# Shaping an antibody interface on arsenate reductase

We start with an antibody Fv whose heavy and light chains both rest on the target, arsenate reductase from Saprolegniaceae. Every structure and binding change here comes from computer prediction, with nothing measured at the bench.

Target: MPATLYQNPLCNKCCTAKAMLLKYNEERPDESKLDYQVFEYLHVSWTREMLEDILAKIVPGEKSPSPLVMMRKIESEFTDLGLDKLDPVADRLRLLDAMIAHPILIERPIFIVDDKAVVARPADRIFELLS

Starting design: VH: EVKLHQSGAELVNPGASVKISCKAPGYSIKGILLEWVKQRPGHGLEWIGEISPEVGLPNYNEKFKDKATFTADTSSNTAYMQLSSLTSDDSAVYYCAKGSSEYWGQGTTVTVSS VL: DIELTQSPSSMYASLGERVTITCKASQDVSDDLNWFQQKPGKSPKTLIYHLDELIDGVPSRFSGSGSGQDYSLIISSLEFEDMGIYYCLQDKGFPFTFGGGTKLELK

Structure prediction before any mutation:
Amino acid sequence: MPATLYQNPLCNKCCTAKAMLLKYNEERPDESKLDYQVFEYLHVSWTREMLEDILAKIVPGEKSPSPLVMMRKIESEFTDLGLDKLDPVADRLRLLDAMIAHPILIERPIFIVDDKAVVARPADRIFELLS
Amino acid sequence: EVKLHQSGAELVNPGASVKISCKAPGYSIKGILLEWVKQRPGHGLEWIGEISPEVGLPNYNEKFKDKATFTADTSSNTAYMQLSSLTSDDSAVYYCAKGSSEYWGQGTTVTVSS
Amino acid sequence: DIELTQSPSSMYASLGERVTITCKASQDVSDDLNWFQQKPGKSPKTLIYHLDELIDGVPSRFSGSGSGQDYSLIISSLEFEDMGIYYCLQDKGFPFTFGGGTKLELK
Repeated sequence: MPATLYQNPLCNKCCTAKAMLLKYNEERPDESKLDYQVFEYLHVSWTREMLEDILAKIVPGEKSPSPLVMMRKIESEFTDLGLDKLDPVADRLRLLDAMIAHPILIERPIFIVDDKAVVARPADRIFELLS
Repeated sequence: EVKLHQSGAELVNPGASVKISCKAPGYSIKGILLEWVKQRPGHGLEWIGEISPEVGLPNYNEKFKDKATFTADTSSNTAYMQLSSLTSDDSAVYYCAKGSSEYWGQGTTVTVSS
Repeated sequence: DIELTQSPSSMYASLGERVTITCKASQDVSDDLNWFQQKPGKSPKTLIYHLDELIDGVPSRFSGSGSGQDYSLIISSLEFEDMGIYYCLQDKGFPFTFGGGTKLELK
């Protein structure tokens, strides 16, 4: 199954992670190369199911991981939409829906391999999924 | 927590080279992004660059691209920075650090004799 | 390069006092702003990563805040072991750059 990198090419940490993945494959025999896809996360049509799947992979074994673990709280949309005042348990679905409506609220880069995912900040967190 | 251990102080002649080592005892350097930093009194802290030892991918500050060379030897779990063509301006304390400077080595003092 | 300007360059403060150290960036660095403490003769010690995330073992009296170009490190109640030099670091853009430091001394 292909791994996935959600990124913004204008983000330095995304550029570093992408460069490390490219070089990682160059140093491996063809049968050992990581099969991966790169998506610009601002152009993805996000769904609750997609976000829930990522959350389960970031925080494995947790029943209802907080959406905040994958959100960019520094964006003006976070405060302008009042998300900073929400209870991440009681208002969970509202946080998910905010990311669907405003993908800029999703933190990047996100790297996914099989049943695991990381927010790669710093970028070397991708190696948590490769070893 | 990751601990970084650097090689000892160096006293060197102008024009020589020096190679500073950085180890992570009990932890693999293959899984980290390693930063190198220079500190001089009156010039503050300067980022020299970074290397991913797993893939051997260096990224240098343009200011240091002709001065510093990063390498890693994964069999000895050791990263290196070589400084070449030393001058008195290269006299400084040099640090290795993990990630975006999350944890720092103890520093290596390089003194270039005049 | 992104320039970081720290204020003040040095200061005196009393035990128990609230201390604020500022870092001004020449351009937007978002939440890619970090803070370090360095004591004489020692290596730097990271206090805050990614704007406001305290490193494990750092006392809760330390906090970070800011956005855009204006950032602050706050010590809510100064303790004796807090003496030293404080630096900000941006890791938004290459090359990574440091502030000039703020020396904090007991009054």

H: and L: mark heavy- and light-chain residues, numbered sequentially along each chain; unprefixed residues are the target's. CDR-H2 lies against helical residues A19, M20, K23 and Y24, while H:L33 hydrogen-bonds to D124 through its backbone. On the light side, L:D32 forms salt bridges with K13 and R121, and L:D91 with K13. Each variant is built from and compared with the best design so far, the template.

## The heavy chain and the target's helices

We begin with H:E54->R, replacing a glutamate that rests against F127. This variant is expected to be a much stronger binder, and it becomes the template. Arginine keeps the F127 contact and hydrogen-bonds to the backbone of S131, while H:V55 gains M20. The likely reason is a long side chain ending in hydrogen-bond donors, which glutamate lacks.

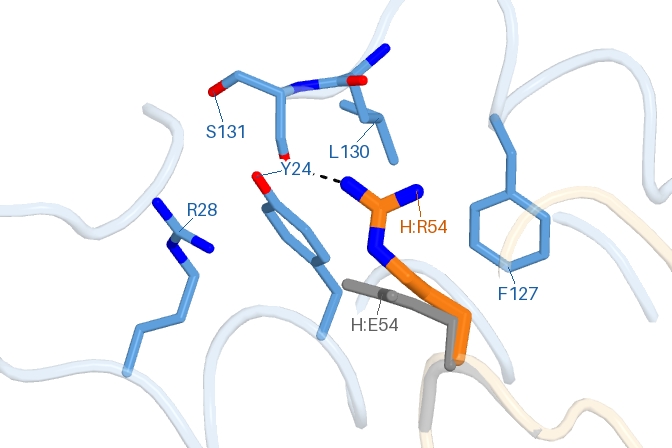
H:E54->R near Y24, F127 and S131, with the old side chain gray, the new one orange and target residues blue. In every panel, a dashed line is a polar contact in that particular model; the discussion ignores those that don't recur across predictions.

Next come H:G31->H, H:E50->A, H:V55->Q and L:H50->Y. The valine sits against M20, K23 and Y24; the other three only graze the target. We expect a much weaker binder. No reliable pose emerges, so I can only suggest that polar glutamine suits the valine's patch poorly.

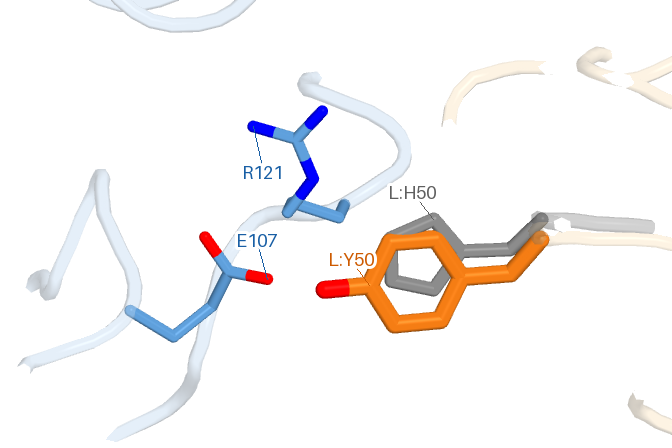
L:H50->Y beside E107 and R121, overlaid on the template's pose.

Now take H:L57->A, L:D31->M and L:Y49->L. The leucine covers A19 and M20, the aspartate pairs with R72 and touches I74, and the tyrosine lies against R121 and P122. The prediction is a far weaker binder, again without a dependable pose. Giving up a charge pair and shrinking two contact residues may be too much at once.

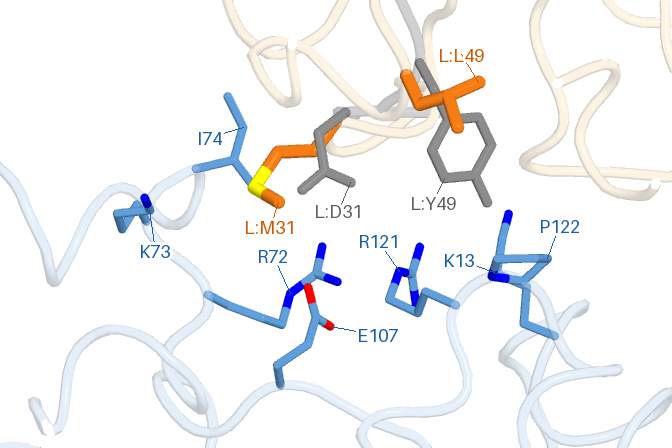
L:D31->M and L:Y49->L with R72, I74, R121 and P122.

Consider H:G31->K, H:I32->M and H:G99->S. The first two positions brush D124 and F127, and the third has no stable contact. Expected binding is essentially unchanged, so we keep the template. The serine reaches P122, but the lysine and methionine remain peripheral.

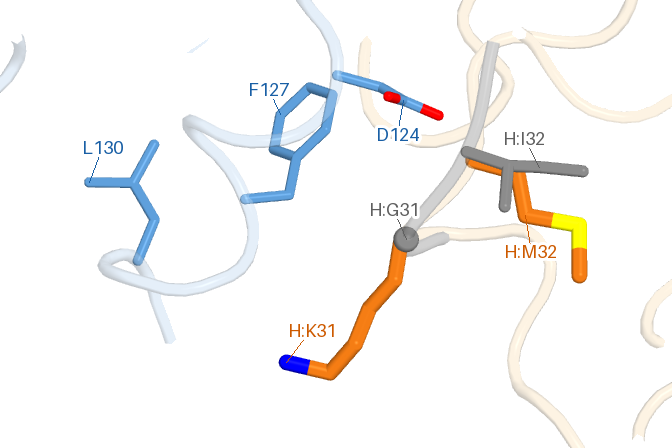
H:G31->K and H:I32->M near D124, F127 and L130.

We pair H:G31->K with H:L33->N, H:E50->N and H:V55->Y. H:G31 and H:E50 are marginal contacts, whereas H:L33 meets M20 and D124, and H:V55 meets M20, K23 and Y24. This one is expected to bind far more weakly. It cannot be placed with confidence, possibly because both aliphatic contacts around M20 change together.

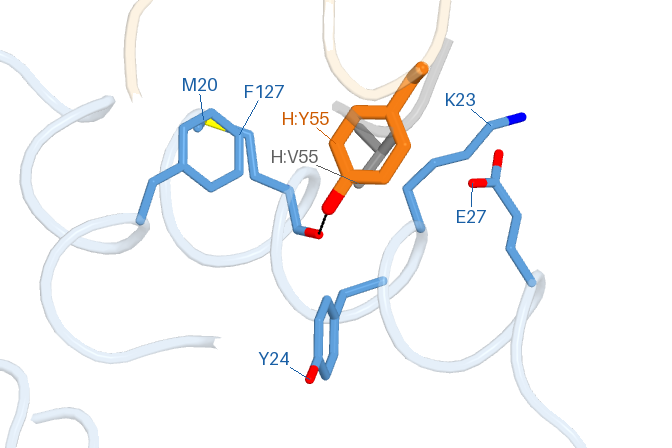
H:V55->Y among M20, K23, Y24 and F127.

What about H:I32->M alone, where isoleucine skims D124 and F127? A weaker binder is expected. Methionine skims only D124, and H:L33 loses M20. The swap may shift the loop, though these small differences are no firm explanation.

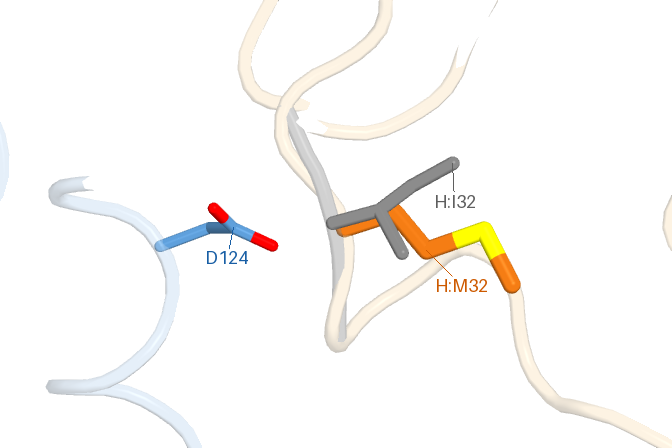
H:I32->M beside D124.

The next variant combines H:I32->F at that edge with H:S52->G and H:V55->I, both at positions touching M20. It is expected to be a much weaker binder and has no trustworthy pose. Glycine may loosen CDR-H2 while the larger residues crowd their surroundings, but we cannot separate these effects.

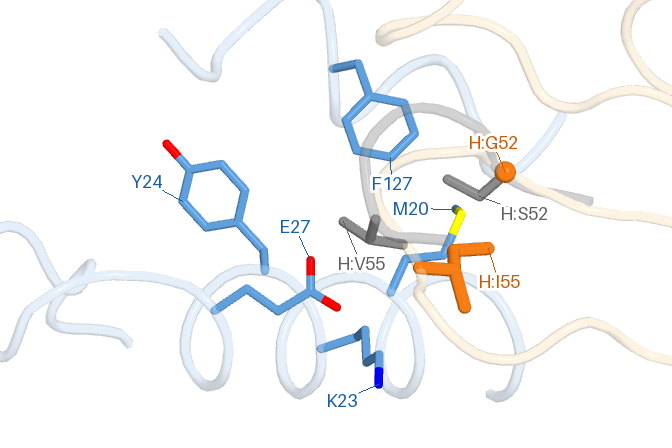
H:V55->I and H:S52->G near M20, K23 and Y24, overlaid on the template's pose.

We return to H:G31->K and H:I32->M, at the fringe of D124 and F127, adding H:P58->K, where proline has no steady contact. Here we expect a stronger binder, and all three enter the template. H:K31 lies against F127 and hydrogen-bonds to its backbone; H:L57 gains K23 and L:H50 gains R121. H:K58 stays off the target. The first two mutations brought no gain alongside H:G99->S, so replacing proline may help indirectly, by changing how the loops settle.

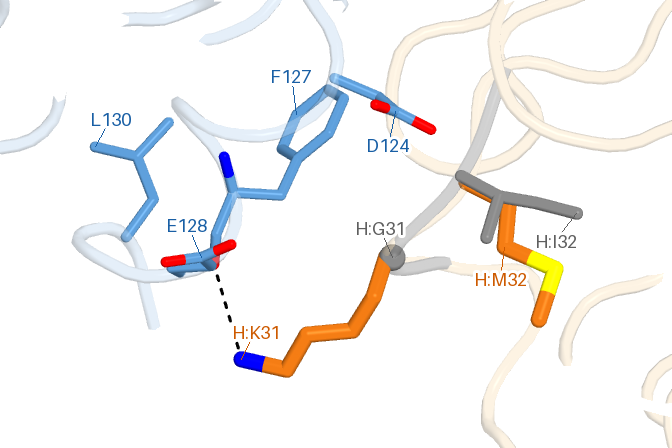
H:G31->K and H:I32->M near D124, F127 and E128.

## Where the two chains meet the target together

Now we try H:V55->I, L:Y49->F, L:F94->Y and L:F96->Q. The valine touches M20, K23, Y24 and F127, the tyrosine touches R121 and P122, and both phenylalanines graze N12. The result is expected to be a far weaker binder. Isoleucine loses F127, L:F49 loses R121 and L:Q96 makes no steady contact. H:S52 and H:L57 also leave M20, suggesting that even conservative changes can unseat CDR-H2.

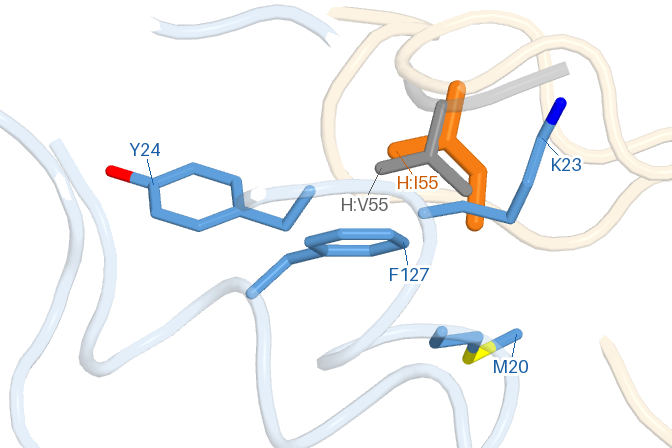
H:V55->I with M20, K23, Y24 and F127.

H:G99->M, L:L51->A and L:F96->L alter light contacts with P122 and D124, with I74, and with N12, respectively. A much weaker binder is predicted. Alanine does settle against I74, but methionine finds no partner, H:S52 and H:L57 lose M20, and L:S30 loses its hydrogen bond to R72. Those scattered losses suggest that the whole Fv shifts.

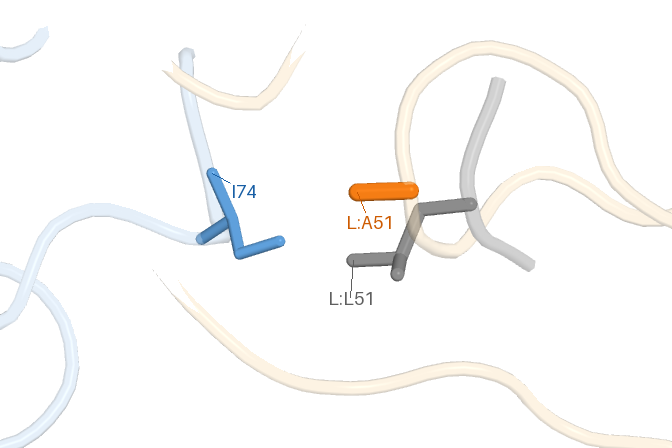
L:L51->A beside I74.

Next are H:K30->R, H:E50->K and L:F94->Y, whose original residues just reach F127, T16, and N12 and T16, respectively. This variant is expected to be a weaker binder. The new lysine hydrogen-bonds to T16 and the tyrosine presses on N12, but L:D91 loses its backbone hydrogen bond to K13. Perhaps the added positive charge disturbs the site around K13.

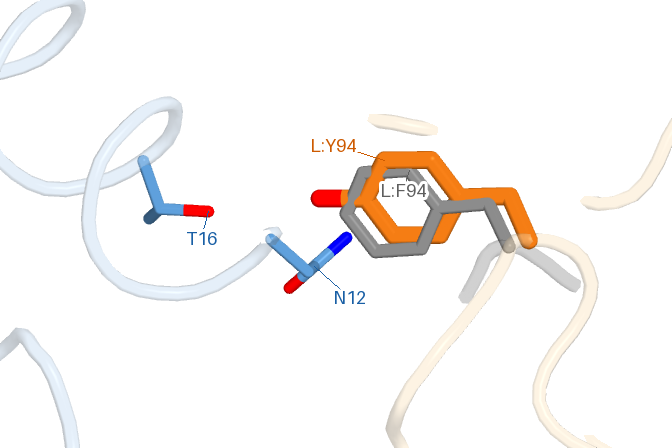
L:F94->Y near N12 and T16.

Then we have H:G99->S, H:E102->N, L:I55->V and L:G93->E. The heavy-chain glycine brushes P122 and D124, the light-chain glycine brushes N12, and the others have no stable contact. We expect a stronger binder, and this becomes the template. Only L:E93 even grazes the target, yet H:L33 regains M20 and H:S100 regains P122, while L:H50 loses R121. The benefit is probably indirect, and the contacts do not identify its source.

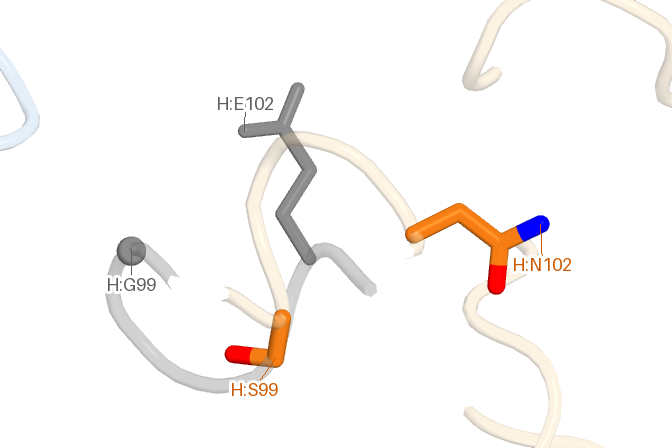
H:G99->S and H:E102->N, with the earlier binder overlaid on the new pose and no target residue near enough to draw.

## The charged patch and the surrounding loops

L:D32->Y is a single mutation of the aspartate that bridges K13 and R121. The variant is expected to be a far weaker binder. Tyrosine touches both residues and even hydrogen-bonds to R121, but both salt bridges are gone. Between two positive side chains, the negative charge appears to be what matters.

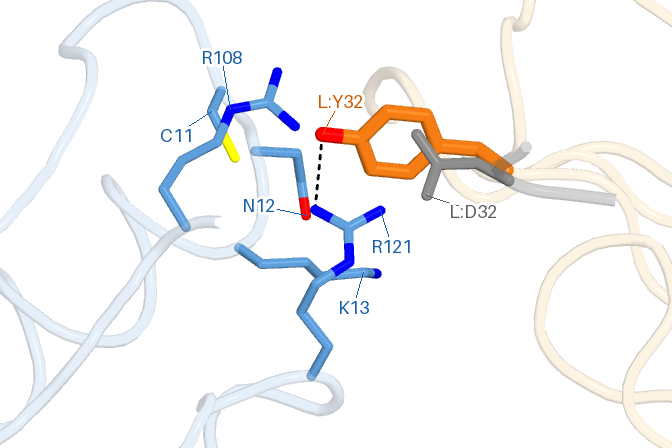
L:D32->Y with N12, K13 and R121.

Now consider H:L33->R, H:E50->G, H:G56->E and L:F94->W. The leucine contacts M20 and D124, the glutamate and glycine skim T16 and K23 respectively, and the phenylalanine rests on N12. Again we expect a much weaker binder. Arginine and tryptophan preserve their predecessors' contacts, while H:G50 has none and H:S52 loses M20. Those changes do little to explain so large a drop.

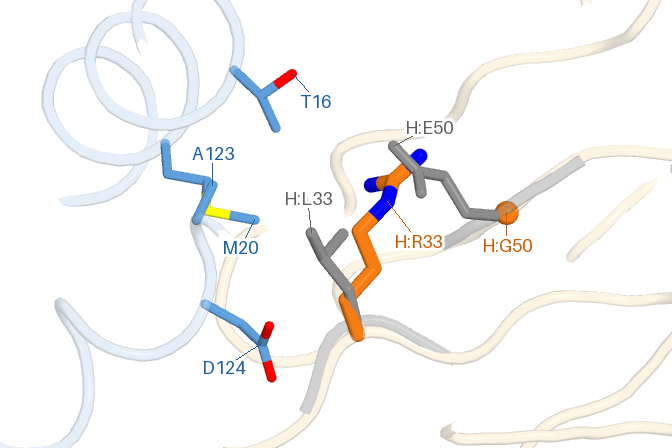
H:L33->R and H:E50->G near T16, M20 and D124.

We turn to H:R54->S, H:S100->R, L:S30->N and L:F94->L. The original residues engage, in order, Y24, F127 and S131; P122; R72; and N12. A far weaker binder is expected. All four contacts fade or vanish, and L:Y49 also leaves P122. Serine is too short to reproduce arginine's bond to S131, which probably contributes.

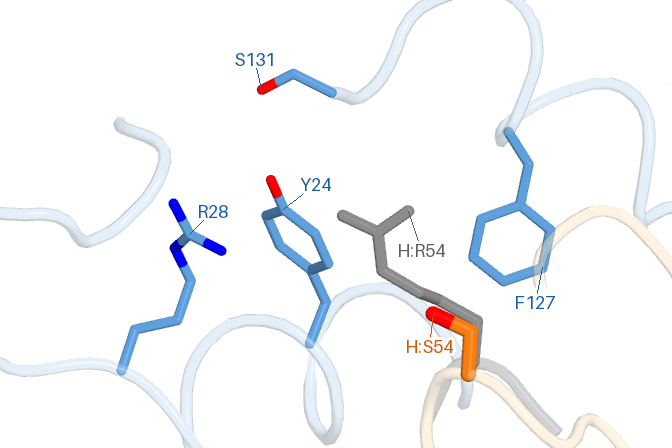
H:R54->S near Y24, R28, F127 and S131.

Take H:L57->N, L:D31->Y, L:Y49->W and L:F96->D. The leucine covers A19, M20 and K23, the aspartate pairs with R72 and R121, and the aromatics meet P122 and N12, respectively. This variant is expected to bind much more weakly. Asparagine keeps only M20, tryptophan scarcely reaches P122, and L:D96 loses N12. L:Y31 hydrogen-bonds to E107, but that seems poor compensation for the lost salt bridges and packing.

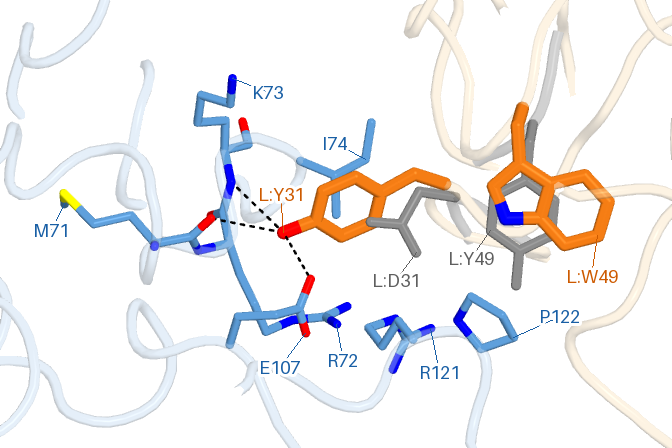
L:D31->Y and L:Y49->W with R72, I74, E107, R121 and P122.

## The whole interface

The best design is our last template, with a confidently modelled interface, and it is expected to be a much stronger binder than the start. It carries H:G31->K, H:I32->M, H:E54->R, H:P58->K, H:G99->S, H:E102->N, L:I55->V and L:G93->E.

Final design: VH: EVKLHQSGAELVNPGASVKISCKAPGYSIKKMLLEWVKQRPGHGLEWIGEISPRVGLKNYNEKFKDKATFTADTSSNTAYMQLSSLTSDDSAVYYCAKSSSNYWGQGTTVTVSS VL: DIELTQSPSSMYASLGERVTITCKASQDVSDDLNWFQQKPGKSPKTLIYHLDELVDGVPSRFSGSGSGQDYSLIISSLEFEDMGIYYCLQDKEFPFTFGGGTKLELK

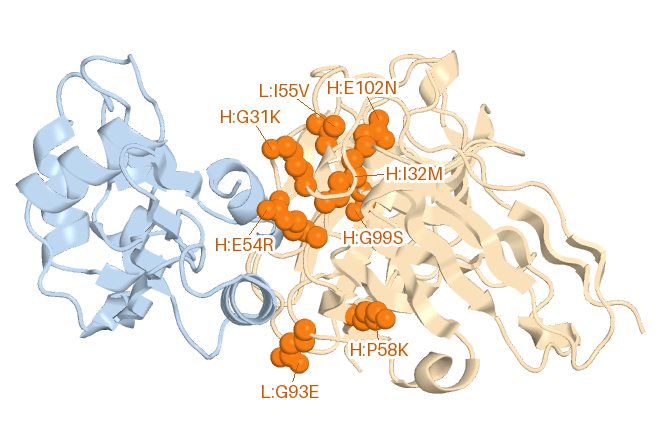
The final complex, with the target pale blue, the binder pale orange and side chains changed from the start as orange spheres.

So what does this target want? The predictions favor a long hydrogen-bond donor at H:R54, reaching across F127 to S131, and a negative charge at L:D32, between K13 and R121. Single mutations support both choices.

The remaining evidence comes from combined mutations and modelled contacts. It favors aliphatic side chains at H:L33, H:V55 and H:L57 around M20, with small H:S52 beside them. It also favors acids at L:D31 and L:D91 facing R72, R121 and K13, and lysine at H:K98 facing D124. Aromatics complete the surface, with L:Y49 on P122 and L:F94 and L:F96 on N12.

The predictions argue against trading those charge pairs for bulk or disturbing the packing around M20. Every variant that replaces H:V55 is expected to bind much more weakly, although none changes it alone. Even a new hydrogen bond may not pay for the contacts it displaces.